# A nanobody against a phage tail protein, step by step

Our target is a phage tail protein from Entomomonas moraniae, or possibly one domain of it: MVAIEGILPYPIKYEGKLFKPPPDTPWIEIKHIPTTTEPLQTVEKLGGILQIDINHPLDTSAPKLLEDADKVKARLRPHVRFEYNGQSFTVRKVDYSQILIKDNYNVIHLSIYYKATINF

Our starting binder is this nanobody: QVQLVESGGGLAQAGGSLRLSCAASGRTDSTKVSAWFRQPPGKEREFVAAGYWSDGPTYYADSVKGRFTISRDNAKNTVYLQMNSLKPEDTAVYYCAASKGYNPWYEEDMDYWGQGTQVTVSS

In silico complex, binder last:
């Protein structure tokens, strides 16, 4: 089982917590977007997106940021189990964006599509 | 379950150097971040420097960048703070801290603290 917070050794911004992005080093933002719009058809059909944004200072080369994104994708192959917030999930796929510039950082958005298994 | 013990504090003249050590013992394999904080007289405790026990970046408060260096010896479970070009405003109690998480500079994220060592820099 893979722990999300341990894949890259960078500071993490969580939703709703105070965080000052470092100006000169990489950092990560994690957002959890559960699928809540469909009633359960079976107990095993819970899913969602865990979004991981990898941020590098603007003077960082593109290959370095892509290398970090590739590390995350390589650890989270389809059917791999991972843990986040004490809950277990199964990877369905991981997609990531092109490199974007946002708030003085180079950013890649990773979308980890998952299903959650509820223990019965 | 982790104990941190600082040493190496004392008196220095302005422009001088000191090296602080922080020896960790117990279940140290669960900690990710090692950090130094300081509390100047009459002020709140403030971040000084931090690093990871794995490969990763180091972090410094702006007031110490270029003068202080954090380093580690994984075999001895020991973290060091080399303090060069000391100034009177560096006078403080210096605390070693460790975190199970990955955020290196917030006091509230630190899980373990040492008792502190006094550093006094005369003008």
């Amino acid at each position: 089982m893979v722990a999300i917070e341990g894949i890259l050794p960078y500071p993490i911004k969580y939703e709703g917590k105070l965080f000052k992005p470092p100006p000169d080093t990489p950092w990560i933002e994690i957002k959890h977007i559960p699928t809540t719009t469909e009633p359960l058809q079976t107990v095993e059909k819970l899913g969602g997106i865990l979004q991981i944004d990898i941020n590098h200072p603007l003077d960082t080369s593109a290959p370095k940021l892509l290398e970090d994104a590739d590390k995350v994708k390589a650890r989270l192959r389809p059917h791999v189990r991972f843990e986040y917030n004490g809950q277990s999930f199964t990877v369905r796929k991981v997609d990531y964006s092109q490199i974007l510039i946002k708030d003085n950082y180079n950013v890649i958005h990773l979308s980890i599509y998952y299903k959650a298994t509820i223990n019965f | 379950q982790v104990q941190l013990v600082e040493s190496g504090g004392g008196l220095a003249q302005a422009g001088g150097s000191l090296r602080l050590s922080c020896a960790a013992s117990g279940r140290t394999d669960s900690t990710k971040v090692s950090a130094w904080f300081r509390q100047p007289p009459g002020k709140e405790r403030e971040f000084v420097a931090a690093g990871y026990w794995s490969d990763g970046p180091t972090y410094y408060a702006d007031s110490v960048k270029g003068r202080f260096t954090i380093s580690r010896d994984n075999a001895k479970n020991t973290v060091y703070l080399q303090m060069n070009s000391l100034k009177p405003e560096d006078t403080a109690v210096y605390y070693c801290a460790a975190s199970k998480g990955y955020n290196p500079w917030y006091e509230e994220d630190m899980d373990y603290w040492g008792q502190g060592t006094q550093v006094t820099v005369s003008s």

We number residues sequentially along each chain, without an antibody numbering scheme. All the structures here are computed, and every change in binding is a model's judgment of a predicted interface, with nothing measured.

The site lies mostly in the target's loops. One stretch holds Pro9, Tyr10 and Pro11, flanked by Glu5 and Gly6 in a helix and Ile12 in a strand. Another runs through Phe19, Lys20, three consecutive prolines (Pro21 to Pro23), Asp24 and Thr25.

The nanobody starts out touching this surface mainly with Tyr52, Pro57 and Tyr59 in CDR2 and with Tyr102 through Tyr106 in CDR3. Its framework Lys65 adds a salt bridge to the target's Asp24. At each step we mutate the parent sequence, meaning the best design so far, and compare the result with it.

## 1. Asp29→Ser and Tyr106→Leu

We begin with Asp29→Ser in CDR1 and Tyr106→Leu in CDR3, and the pair ranks worse than the start. In the parent, Asp29 has no lasting contact with the target, while Tyr106 lies against the target's Phe19 and hydrogen bonds to the backbone of Lys20. Leucine offers neither the ring nor the hydroxyl, which may matter here. However, the variant cannot be placed on the target with confidence, so we cannot tell which mutation is responsible.

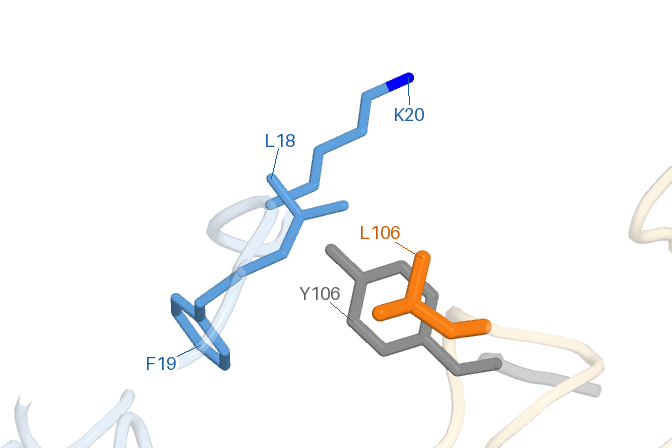
Tyr106→Leu beside the target's Phe19 and Lys20, with the old side chain gray, the new one orange and target residues blue. Throughout, dashed lines are the polar contacts of just the one model drawn; a bond that most other predictions lack is treated as absent in the text.

## 2. Tyr59→Phe and Pro104→Ala

Tyr59→Phe in CDR2 with Pro104→Ala in CDR3 is predicted to weaken binding. Both original residues touch the target's Pro11, and Tyr59 also reaches Thr25. The mutations remove a hydroxyl and a rigid ring, perhaps loosening the fit around Pro11, though no reliable pose emerges to show it. We keep the starting sequence.

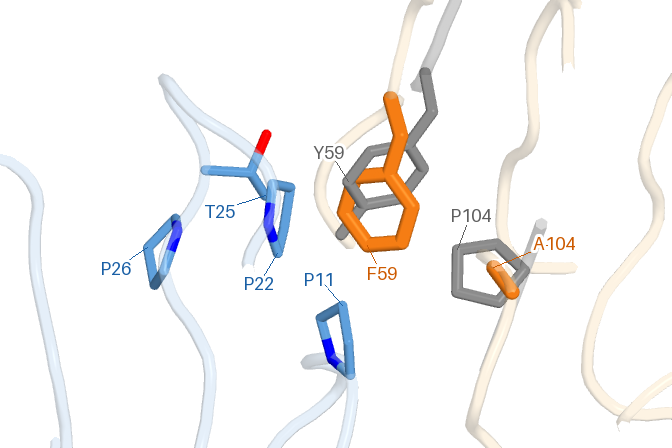
Tyr59→Phe and Pro104→Ala near the target's Pro11, Pro22 and Thr25.

## 3. Pro104→Trp and Trp105→Phe

Now we change two CDR3 neighbors, Pro104→Trp and Trp105→Phe, and the design ranks far better. Where Pro104 touched only the target's Pro11, Trp104 spans Pro11, Pro22 and Thr25. Position 105 moves along, from Pro11 and Pro22 to Pro22 and Pro23. Aromatic faces stack well against proline rings, so a plausible reading is that this pair covers the proline-rich surface more fully.

The surrounding binder residues adjust too. Pro57 trades the target's Tyr10 and Thr25 for Pro9, Asn103 picks up Pro11, and Tyr106 now rests on Lys20. Tyr59 leaves Pro11 and hydrogen bonds to the backbone of Pro9. We carry both mutations forward as the new parent sequence.

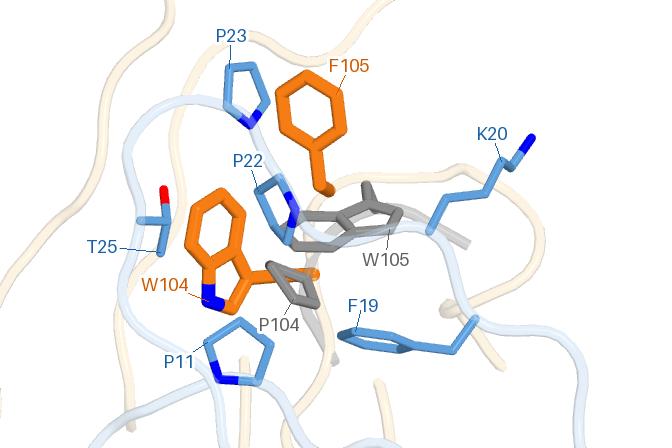
Pro104→Trp and Trp105→Phe with the target's Pro11, Pro22, Pro23 and Thr25.

## 4. Tyr59→Asp and Tyr106→Arg

Introducing two charges, Tyr59→Asp and Tyr106→Arg, is expected to reduce affinity sharply. The whole pose shifts. Asp59 gives up the hydrogen bond to the target's Pro9, instead forming a salt bridge with Lys20 and touching Pro23. Arg106 leaves Lys20 and lands against Lys17, positive beside positive.

The binder's Tyr52 and Pro57 both lose Pro9, while Tyr102 slides off Glu5 and onto Pro9, Tyr10 and Pro11. One new salt bridge apparently cannot pay for a displaced CDR2 and a repulsive pairing.

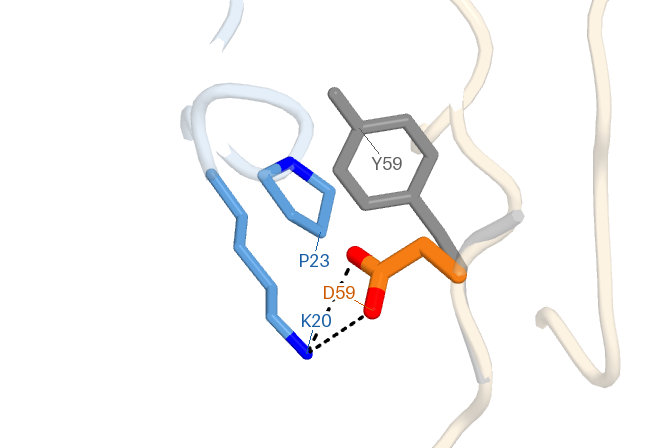
Tyr59→Asp with the target's Lys20 and Pro23, the old binder overlaid for comparison.

## 5. Tyr59→Gln and Phe105→Val

With Tyr59→Gln and Phe105→Val, the design ranks far worse and has no dependable pose. Glutamine can donate a hydrogen bond, but may not reach the target's Pro9 backbone as tyrosine does. Valine is hydrophobic, but offers much less surface than phenylalanine to lay over Pro22 and Pro23. Either loss could account for the result.

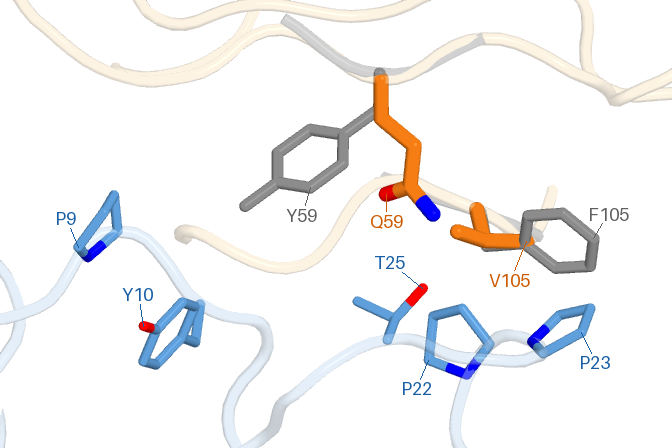
Tyr59→Gln and Phe105→Val overlaid near the target's Pro9, Pro22 and Pro23.

## 6. Tyr52→Phe and Phe105→Trp

Next come two aromatic swaps, Tyr52→Phe in CDR2 and Phe105→Trp, which are predicted to weaken binding greatly. Phe52 still touches the target's Pro9, and Trp105 still covers Pro22 and Pro23. The visible loss is next door, where the binder's Trp104 comes off Pro22. Two adjacent tryptophans may crowd each other, or the hydroxyl at 52 may matter. The contacts alone do not explain so large a drop.

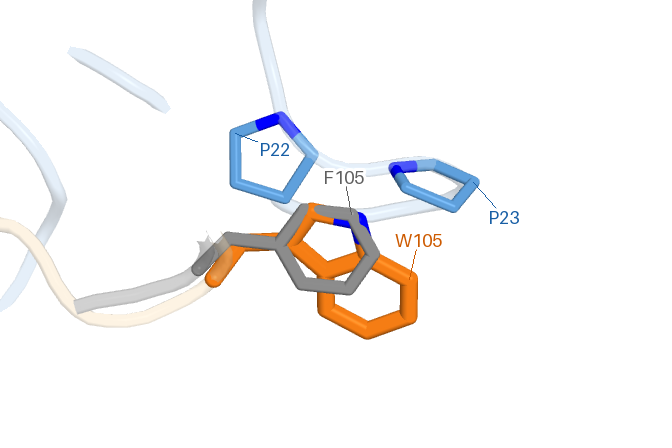
Phe105→Trp beside the target's Pro22 and Pro23.

## 7. Tyr52→His and Tyr106→Asp

Tyr52→His together with Tyr106→Asp ranks far below the parent sequence. The two tyrosines rest on the target's Pro9 and Lys20, respectively. Histidine is a smaller, more polar partner for a proline, and although aspartate could in principle pair with lysine, it offers little nonpolar surface. With the pose uncertain, these remain chemical guesses.

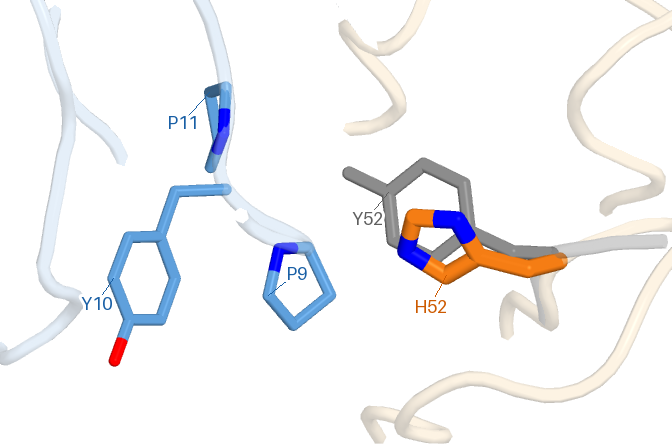
Tyr52→His overlaid near the target's Pro9, Tyr10 and Pro11.

## 8. Tyr59→Asn and Phe105→Asp

We should expect much lower affinity from Tyr59→Asn and Phe105→Asp. The model finds no convincing placement. Asparagine is probably too short to reproduce Tyr59's bond to the target's Pro9, and aspartate would put a charge against Pro22 and Pro23, which have nothing to balance it.

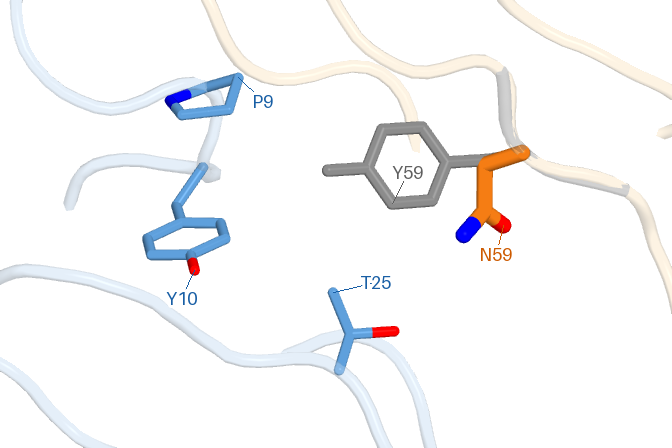
Tyr59→Asn overlaid near the target's Pro9, Tyr10 and Thr25.

## 9. Tyr52→Asn and Tyr59→Glu

Here both mutations fall in CDR2, Tyr52→Asn and Tyr59→Glu, and predicted binding is far weaker. In the parent, these tyrosines hold the target's Pro9 in two ways, one by packing and one through the backbone. Asparagine has no ring, and a charged glutamate cannot donate a hydrogen bond. Losing both holds could explain why the variant has no settled pose.

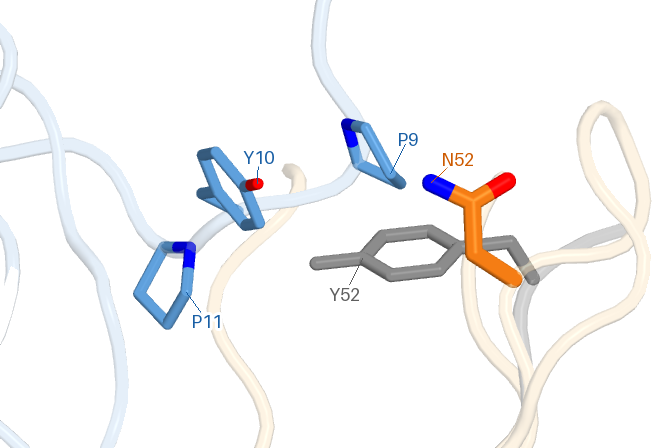
Tyr52→Asn overlaid beside the target's Pro9, Tyr10 and Pro11.

## 10. Tyr102→Val and Tyr106→Phe

Back in CDR3, Tyr102→Val with Tyr106→Phe ranks much worse. Tyr102 stretches across the target's Glu5, Gly6 and Ile12. Glycine leaves room for a flat ring to lie close to a helix, and valine is unlikely to span that patch. Phe106 keeps the ring that meets Lys20, so it looks like the milder change, but we have no trustworthy pose to check.

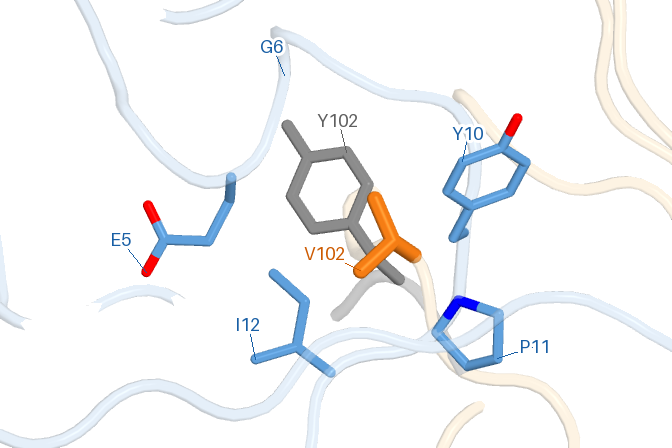
Tyr102→Val near the target's Glu5, Gly6 and Ile12.

## 11. Asn103→Ser and Phe105→Ser

Two serines, Asn103→Ser and Phe105→Ser, are expected to reduce affinity substantially. The parent's Asn103 touches the target's Pro11 and hydrogen bonds to the backbone of Ile12. A shorter side chain may disturb that arrangement, while serine at 105 would leave Pro22 and Pro23 largely uncovered. The placement is again uncertain, and the parent from step 3 stays.

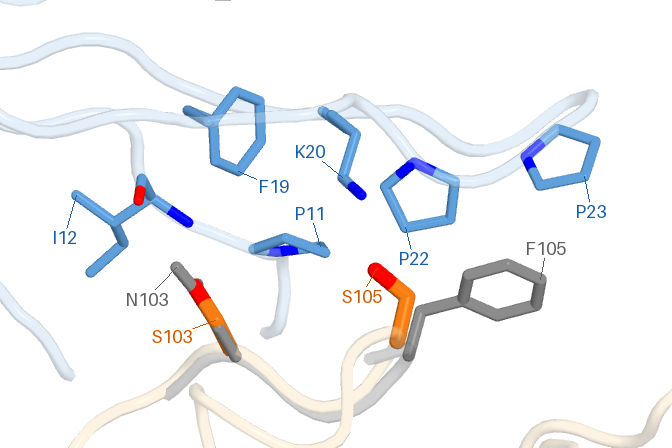
Asn103→Ser and Phe105→Ser overlaid near the target's Pro11, Ile12, Pro22 and Pro23.

## 12. Asp55→Tyr and Met110→Leu

Asp55→Tyr in CDR2 and Met110→Leu in CDR3 are together predicted to strengthen binding. Neither original residue keeps a contact with the target. Afterward, Tyr55 only grazes the target's Pro9, and Leu110 stays out of the interface. These contacts hardly explain the gain, which might come from subtler effects on the binder's loops. Both mutations join the parent sequence.

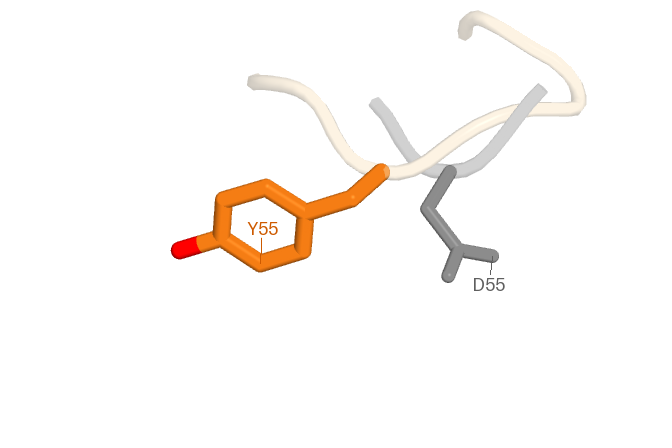
Asp55→Tyr, with no target residue near enough to be drawn.

## 13. Gly56→Val and Tyr59→Thr

The pair Gly56→Val and Tyr59→Thr ranks far worse than our new parent. Gly56, in CDR2, just brushes the target's Pro9, while Tyr59 bonds to the Pro9 backbone and now also leans on Thr25. Valine may strain a loop that relies on glycine's flexibility, and threonine holds its hydroxyl much closer to the main chain. No clear pose lets us separate these ideas.

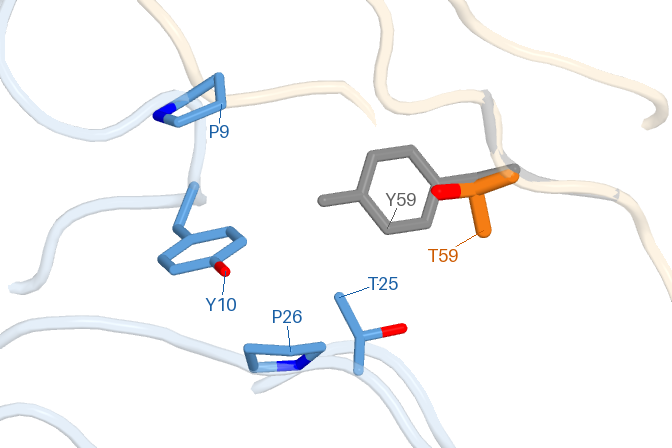
Tyr59→Thr overlaid near the target's Pro9, Tyr10 and Thr25.

## 14. Tyr52→Phe and Tyr59→Lys

Combining Tyr52→Phe with Tyr59→Lys is predicted to weaken binding markedly. In this parent, Tyr52 touches the target's Pro9 and Tyr10, but Phe52 keeps only Pro9. Lys59 makes no lasting contact, giving up both the Pro9 hydrogen bond and Thr25. The binder's Trp104 loses Thr25 too, suggesting that Tyr59 helps support it.

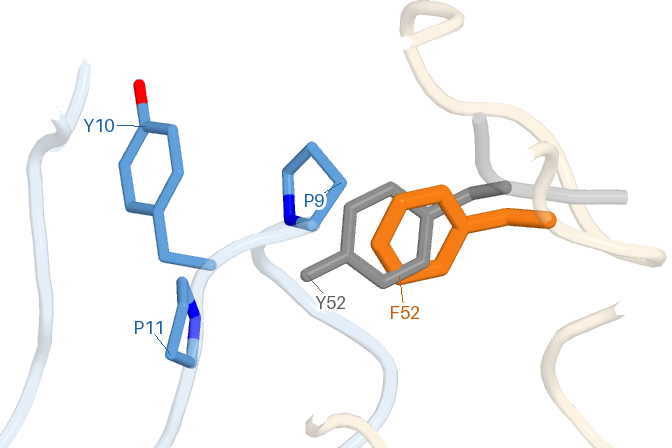
Tyr52→Phe beside the target's Pro9, Tyr10 and Pro11.

## 15. Tyr102→Phe and Asn103→Glu

For Tyr102→Phe and Asn103→Glu, the expected affinity falls steeply, and the pose is unresolved. Phenylalanine keeps the ring that covers the target's Glu5, Gly6 and Ile12, but lacks the hydroxyl. Glutamate replaces a neutral amide with a longer, charged side chain, which may fit poorly against Pro11 and the Ile12 backbone.

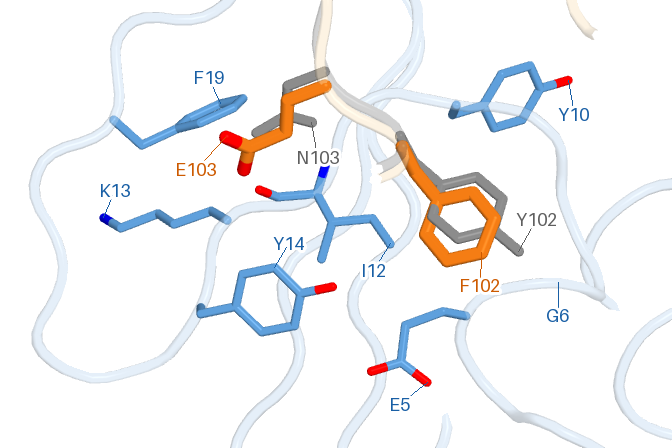
Tyr102→Phe and Asn103→Glu overlaid near the target's Glu5, Gly6 and Ile12.

## 16. Thr31→Ile and Tyr106→Val

Thr31→Ile in CDR1 with Tyr106→Val ranks better than the parent sequence. Position 31 has no steady contact before or after. Val106 still rests on the target's Lys20, so this contact does not require an aromatic ring. Meanwhile, the binder's Phe105 gains Lys20 and Asn103 gains packing against Ile12. A smaller residue at 106 may let CDR3 settle closer, although Ile31 could contribute indirectly. We keep both.

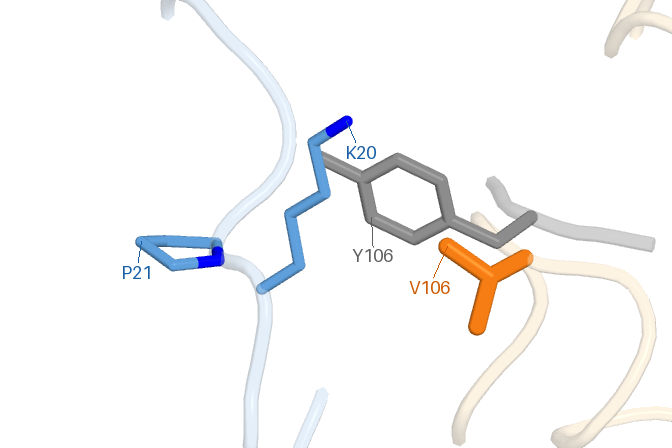
Tyr106→Val beside the target's Lys20 and Pro21.

## What this target wants

The design from step 16 is the best overall, with a confidently predicted interface, and it ranks far better than the start. It carries Thr31→Ile, Asp55→Tyr, Pro104→Trp, Trp105→Phe, Tyr106→Val and Met110→Leu.

Here is its sequence: QVQLVESGGGLAQAGGSLRLSCAASGRTDSIKVSAWFRQPPGKEREFVAAGYWSYGPTYYADSVKGRFTISRDNAKNTVYLQMNSLKPEDTAVYYCAASKGYNWFVEEDLDYWGQGTQVTVSS

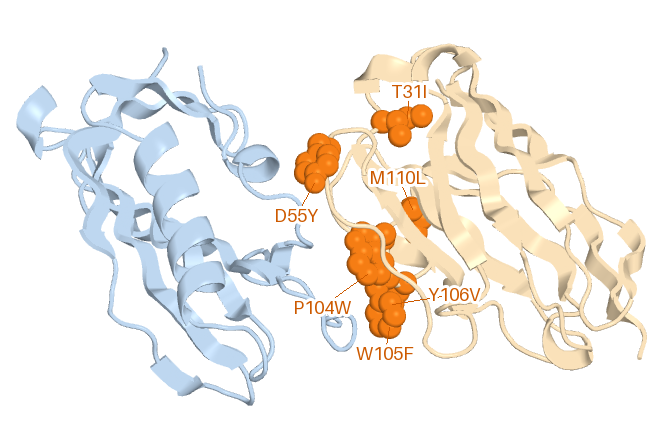
The whole final complex, with the target pale blue, the binder pale orange and the side chains that differ from the start as orange spheres.

Every step changes two residues, so our conclusions about single positions are inferences. Above all, the predictions favor aromatic rings on the target's prolines: the binder's Trp104 across Pro11, Pro22 and Thr25, and Phe105 over Lys20, Pro22 and Pro23.

In CDR2, they favor tyrosine at 52 for packing on the target's Pro9 and Tyr10, with Pro57 also against Pro9. They favor another tyrosine at 59, whose reach suits a hydrogen bond to the Pro9 backbone. In CDR3, Tyr102 covers the target's Glu5, Gly6 and Ile12, Asn103 bonds to the Ile12 backbone, and a compact valine at 106 is enough to meet Lys20.

The predictions disfavor pairs that put charges at these contact positions, shrink the side chain at 105, or replace Tyr52, Tyr59 or Tyr102, even with phenylalanine. The binder's Asp62 remains close to the target's Asp24, a like-charge pairing that no step tests. Overall, the modelled surface prefers broad, uncharged rings, held in register by backbone hydrogen bonds.